Nanobody variants against a helix-turn-helix DNA binding protein

The target is a helix-turn-helix DNA binding protein.

Target sequence: MSESISERVAANVRAEAARAKLSQKHIAVALGLSQSSANRRWLGVTPINVDELYALADSFGVPVTTLLPDDTRARVKSA

Starting nanobody, numbered sequentially along the chain: EVQLVESGGGLVQPGRSLTLSCAASGFTVSDSTMGWYRQAPGKQRELVALIHDGLTVYADSVKGRFTISRDNAKNSIYLQMNSLRPEDTALYYCAKIERLDSGGSSRYKKYWGQGTQVTVSS

Backbone model:
């Protein structure tokens, strides 16, 4: 399956939100964005940037590595 | 200049309630992402609650017990803490989270108050 890293990150964010019983409104709150801007990130249409990813990890109370794809995390090159 | 002044901390028994206040100056709280964080001894600072444009989110550990609210007239936010537990013992910080958009990039800057101590002990 050929998904971009950005699309895989968005999927992990949705999965973590589902685990915590949160909606895309969480993205809006955590990132200080309008609901439409948050929705584009939720759907993976707009890539979640590194600063945004760290803000989301902080809001979920999880390490940022939880939101990264496994193969990207295993190489430790994204720092 | 952004200033955040927390108050309302104290020593309380388990099961009791406490309300924290954060008075803000230098910006309008209704236009901002505001939150409460806490730091227990020997632990990292962790998010407790956020409020942005009337929407709220909470850490799993406090859902159903804590409520963040905003009073625009007083330019303040609050944290109502019910059913307090010893593990809620921490220094509680008010935060403003500023999103800086410039030239197509985004950055986040946090402004912190001095903190107010909450101690839950029998």
């Amino acid at each position: 399956m050929s998904e971009s890293i950005s699309e895989r990150v968005a999927a992990n964010v949705r999965a973590e939100a589902a685990r915590a019983k949160l909606s895309q409104k969480h993205i809006a709150v955590a990132l200080g964005l309008s609901q439409s801007s948050a929705n584009r990130r939720w759907l993976g249409v707009t890539p979640i940037n590194v600063d945004e990813l760290y803000a989301l990890a902080d809001s979920f109370g999880v390490p940022v590595t939880t939101l990264l794809p496994d193969d990207t995390r295993a190489r430790v090159k994204s720092a | 200049e952004v200033q955040l002044v927390e108050s309302g901390g104290g020593l309380v028994q388990p099961g009791r309630s406490l309300t924290l206040s954060c008075a803000a100056s230098g910006f309008t709280v209704s236009d901002s992402t505001m939150g409460w964080y806490r730091q227990a001894p020997g632990k990292q600072r962790e998010l407790v609650a956020l409020i942005h444009d009337g929407l709220t989110v909470y850490a799993d550990s406090v859902k159903g017990r804590f409520t963040i609210s905003r009073d625009n007239a007083k330019n303040s936010i609050y944290l109502q803490m019910n059913s307090l537990r010893p593990e809620d013992t921490a220094l509680y910080y008010c935060a403003k989270i500023e999103r800086l958009d410039s030239g197509g990039s985004s950055r986040y800057k946090k402004y912190w108050g001095q903190g107010t101590q909450v101690t839950v002990s029998s």

However plausible they seem, the structures and binding effects described here are computed predictions, not measurements.

Trial 1. What does Tyr108Glu, in the binder's CDR3 loop, do to the starting design, our first baseline?

Result: It is predicted to weaken binding. Tyr108 hydrogen-bonds to the backbone of target Leu31 and packs against Leu31, Asp51 and Glu52, whereas the glutamate variant cannot be placed reliably. Losing the ring and bringing negative charge toward acidic residues probably both count against it.

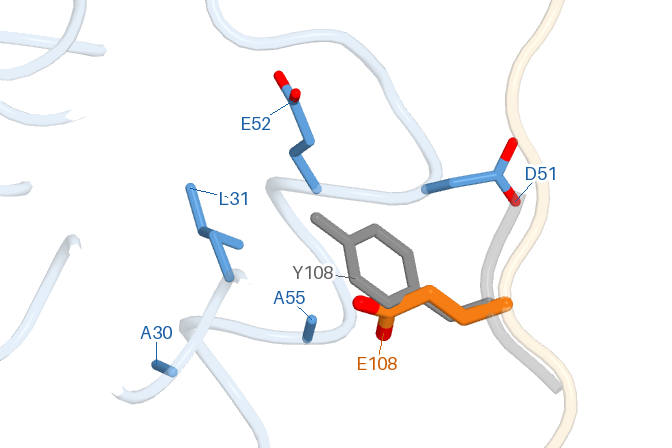
Tyr108Glu overlaid on the baseline pose, with the old side chain gray, the new one orange and target residues, including Leu31, Asp51 and Glu52, blue. Throughout, dashed lines are the polar contacts of just the one model drawn; only those that persist from model to model count as bonds in the text.

Trial 2. How does Leu50Phe, in CDR2, fare?

Result: It ranks worse than the baseline. Leu50 rests against Val29 and Ala30 on a target helix, and with phenylalanine the binding arrangement becomes uncertain. The ring is also hydrophobic, but may be too bulky for this spot.

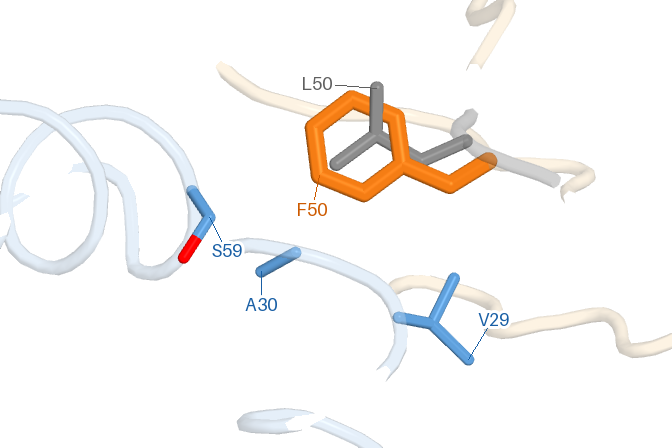
Leu50Phe beside target Val29, Ala30 and Ser59.

Trial 3. What follows from Lys110Arg, in CDR3?

Result: The mutation is expected to reduce affinity. Lys110 only grazes target Asp58, yet arginine leaves no dependable model of the complex. The charge is unchanged, and so slight a contact does not explain the loss.

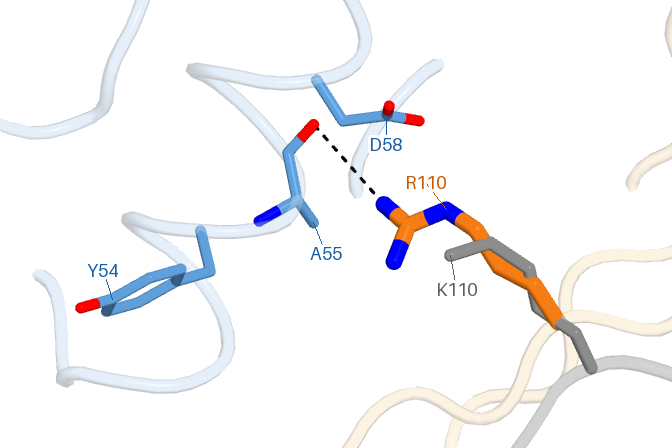
Lys110Arg near target Tyr54, Ala55 and Asp58.

Trial 4. What happens with Tyr108Arg?

Result: This variant is predicted to bind worse. Tyrosine's contacts with target Leu31, Asp51 and Glu52 give way to an ill-defined interface. A positive charge might seem to suit those acidic residues, but apparently cannot stand in for the ring.

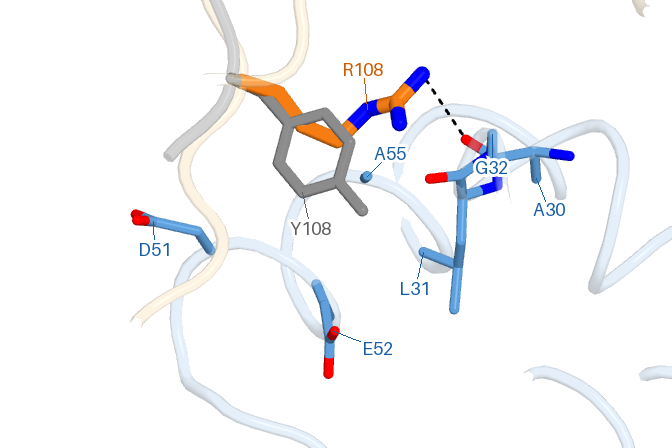
Tyr108Arg with target Leu31, Asp51 and Glu52.

Trial 5. How does Tyr108Val compare with the baseline?

Result: It ranks worse, and no convincing pose emerges. Valine is hydrophobic but probably too short to span target Leu31, Asp51 and Glu52, and its side chain cannot replace tyrosine's hydrogen bond.

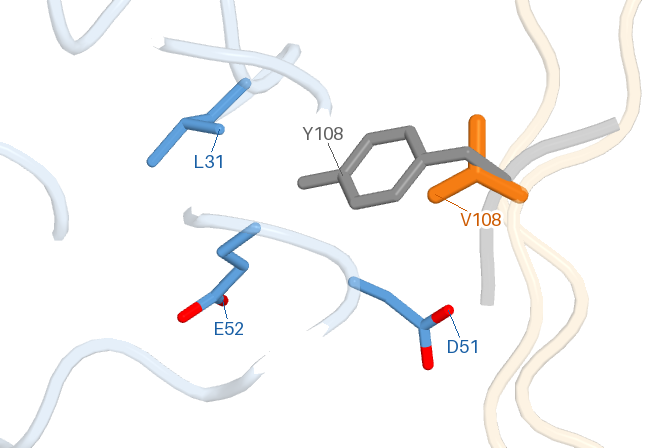
Tyr108Val superimposed on the baseline pose, by target Leu31, Asp51 and Glu52.

Trial 6. And what of Tyr108Gln?

Result: It is predicted to be harmful, so the starting design remains the baseline. Glutamine could in principle hydrogen-bond to the backbone of target Leu31 as tyrosine does, but the binder's position is left unresolved. This suggests that broad, flat packing matters here too.

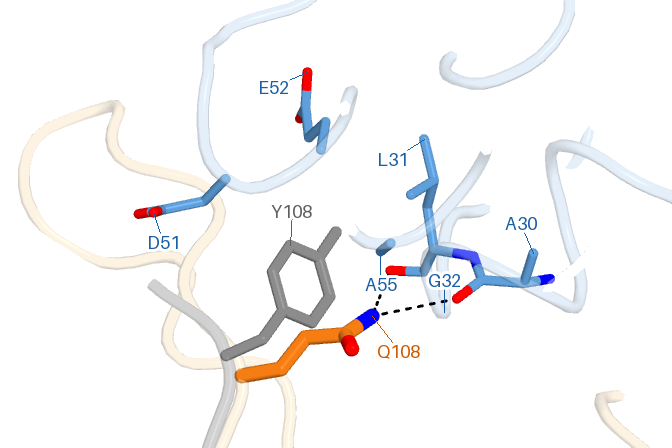
Tyr108Gln among target Leu31, Asp51, Glu52 and Ala55.

Trial 7. What is the effect of Arg99Lys, in CDR3?

Result: Binding is predicted to weaken. Arg99 forms a salt bridge with target Glu52 and lies against Leu33, despite the like charge of target Arg41 nearby. Lysine keeps the charge but yields no trustworthy pose, so arginine's reach and flat guanidinium group may be what this site favors.

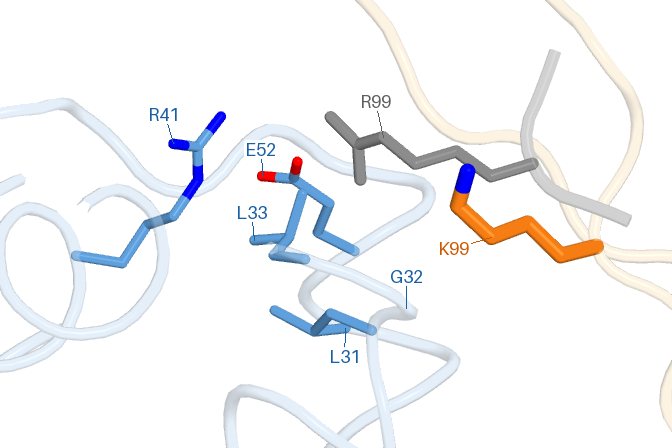
Arg99Lys with target Leu33, Arg41 and Glu52.

Trial 8. How does Thr33Gln, in CDR1, fare?

Result: It is predicted to bind better and becomes the baseline. Thr33 only brushes target Val29 and Gly32, while Gln33 hydrogen-bonds to the backbone of Val29 and Ala30 and packs against Gly32. The longer side chain seems to bring its amide within reach of backbone groups exposed near the helix end.

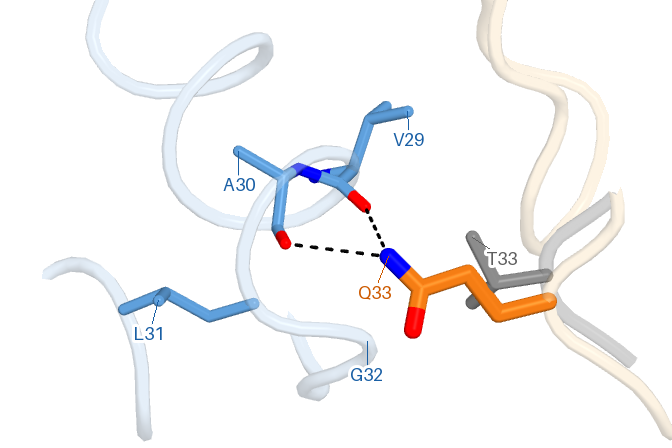
Thr33Gln beside target Val29, Ala30 and Gly32.

Trial 9. What do Leu50Val in CDR2 and Ser106Gly in CDR3 do together?

Result: The pair ranks far worse and is dropped. In the baseline, Leu50 packs against target Val29, and Ser106 lightly touches target Asn49, Asp51 and Glu52; the variant has no well-defined placement. Valine may fall short of Val29, and glycine may loosen the loop, but their effects cannot be separated.

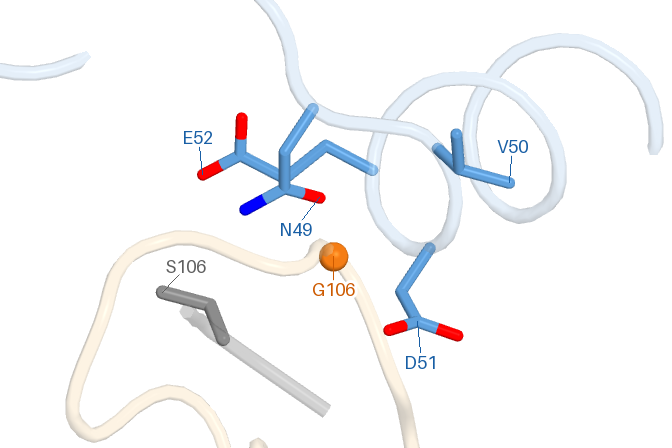
Ser106Gly overlaid on the baseline pose, near target Asn49, Asp51 and Glu52.

Trial 10. What happens with Tyr108Trp?

Result: It is expected to enhance affinity and is carried forward. Tryptophan keeps the hydrogen bond to the backbone of target Leu31 and packs against Leu31, Asp51, Glu52 and Ala55, just as tyrosine does in the baseline. The gains appear nearby: the binder's Gly104 backbone and Ser106 side chain now hydrogen-bond to target Asn49, and the Ser106 backbone to target Asp51. The larger ring may seat the loop more favorably.

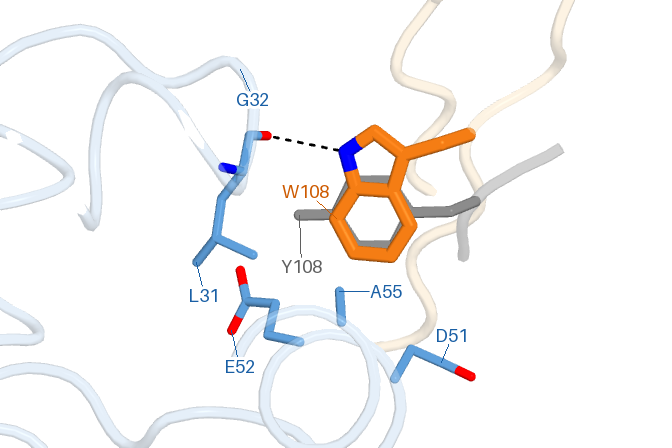
Tyr108Trp against target Leu31, Asp51, Glu52 and Ala55.

Trial 11. What comes of combining Val57Leu in CDR2 with Ser105Arg in CDR3?

Result: Together they are predicted to strengthen binding, and both join the baseline. Leu57 retains valine's packing against target His26 and Val29 and also reaches Ala30. Arg105, like the serine before it, makes only marginal contact with target Asn49 and Asp51. Fuller packing or attraction to Asp51 could contribute, but neither mutation is tested alone.

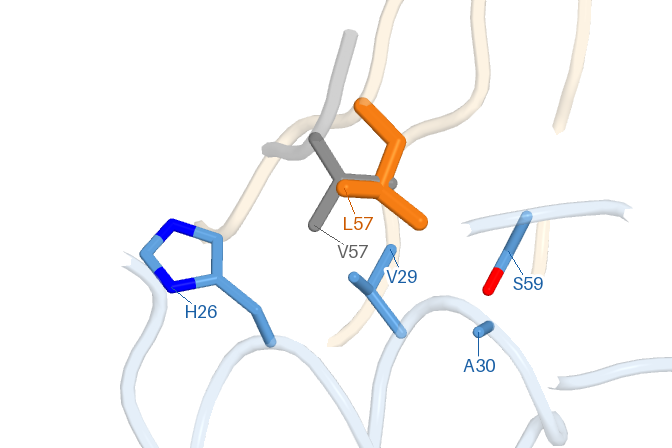
Val57Leu beside target His26, Val29 and Ala30.

Trial 12. How does Arg105Asp change things?

Result: The variant is predicted to bind far worse, so arginine stays. Arg105 hardly touches target Asn49 and Asp51, yet with aspartate the complex cannot be modelled with confidence. Repulsion from Asp51 is a plausible cause, since charges act without close contact.

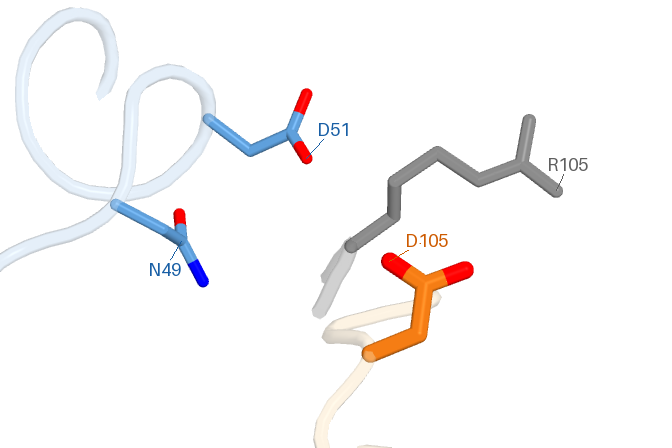
Arg105Asp superimposed on the baseline pose, near target Asn49 and Asp51.

Trial 13. What is the effect of Leu57Gly?

Result: It is predicted to be very harmful and is not kept. Leucine's packing against target His26, Val29 and Ala30 disappears, and the binder sits differently, with Gly57 just skimming target Gln24, Trp42 and Leu43. A hydrophobic side chain here probably helps hold CDR2 on the helix.

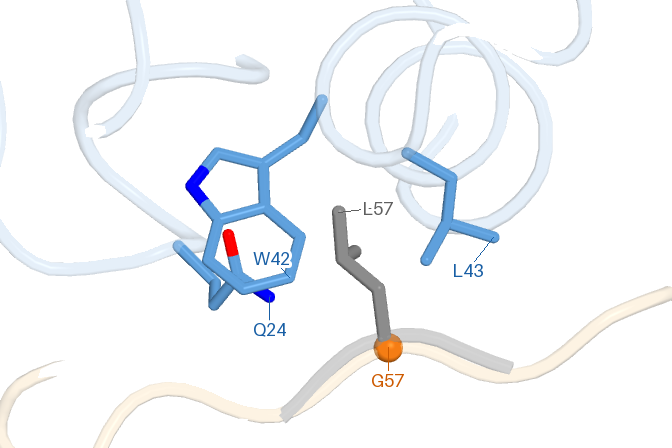
Leu57Gly with the previous binder laid onto the new pose, near target Gln24, Trp42 and Leu43.

Trial 14. What is the effect of Leu55Gly, also in CDR2?

Result: It ranks better, giving a new baseline. Leu55 packs against target Lys25 and Val29, whereas Gly55 keeps only a faint contact with Val29. Lost packing does not explain a gain, though glycine may let the loop turn with less strain.

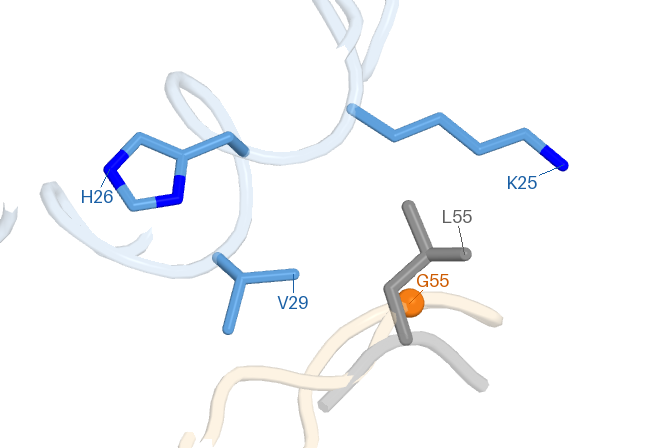
Leu55Gly near target Lys25, His26 and Val29.

Trial 15. How do Leu50Met and Ser106Gly fare as a pair?

Result: They are expected to reduce affinity sharply, and the baseline stands. Met50 keeps leucine's contact with target Val29 and adds Ala30. Gly106, however, loses serine's hydrogen bonds to target Asn49 and Asp51 and only grazes the latter, while binder Trp108 loses its bond to the target's Leu31 backbone. This points toward a disturbed CDR3, although methionine may share the blame.

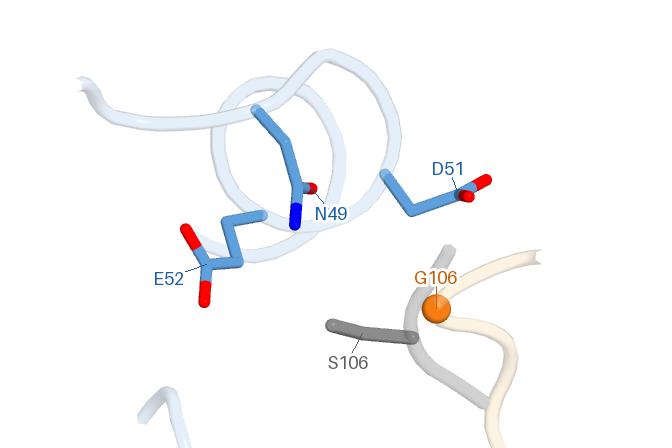
Ser106Gly with target Asn49, Asp51 and Glu52.

Trial 16. What do Gln33Ser and Arg99Phe do together?

Result: The variant ranks far worse and is set aside. In the baseline, Gln33 bonds to the backbone of target Val29 and packs against Gly32. Arg99 bonds to the backbone of target Leu31, lies against Leu33 and pairs with Glu52. With both replaced, no reliable arrangement is found. Serine is probably too short and phenylalanine cannot form a salt bridge, but each one's share is unknown.

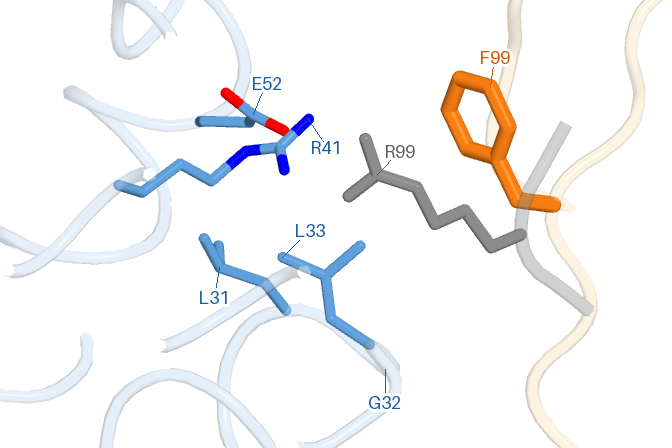
Arg99Phe overlaid on the baseline pose, among target Leu31, Leu33, Arg41 and Glu52.

The best design is the baseline from trial 14, carrying Thr33Gln, Leu55Gly, Val57Leu, Ser105Arg and Tyr108Trp. It is predicted to bind far better than the start, and its interface is modelled with confidence.

Final sequence: EVQLVESGGGLVQPGRSLTLSCAASGFTVSDSQMGWYRQAPGKQRELVALIHDGGTLYADSVKGRFTISRDNAKNSIYLQMNSLRPEDTALYYCAKIERLDSGGRSRWKKYWGQGTQVTVSS

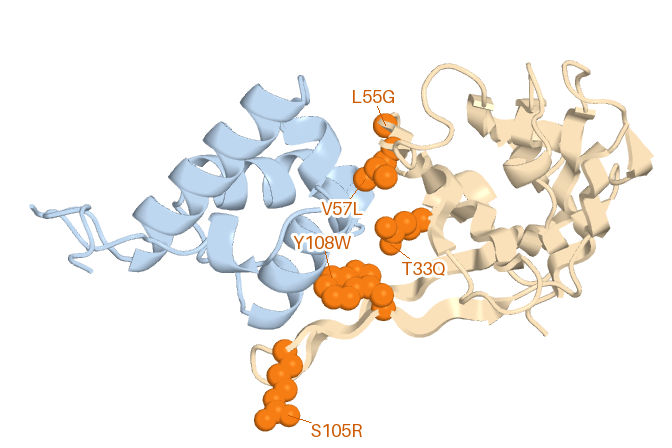
The whole final complex, with the target pale blue, the binder pale orange and the side chains that differ from the start as orange spheres.

The predictions favor a binder that covers the target's helix and loop from His26 to Leu33, together with the acidic patch at Asp51 and Glu52. On the first surface, they favor aliphatic packing from binder Leu50 and Leu57, and hydrogen bonds to the target backbone from Gln33 and from His52, which is never varied. Glycine is preferred to leucine at binder position 55. In CDR3, they favor a large aromatic hydrogen-bond donor at 108, tryptophan ahead of tyrosine, with arginine at 99 to pair with target Glu52 and serine at 106 to bond with target Asn49 and Asp51.

They argue against non-aromatic residues at binder position 108, lysine at 99, aspartate at 105, glycine at 57, phenylalanine at 50 and arginine at 110. Glycine at 106, valine or methionine at 50, serine at 33 and phenylalanine at 99 also look risky, though the evidence against them comes only from paired mutations.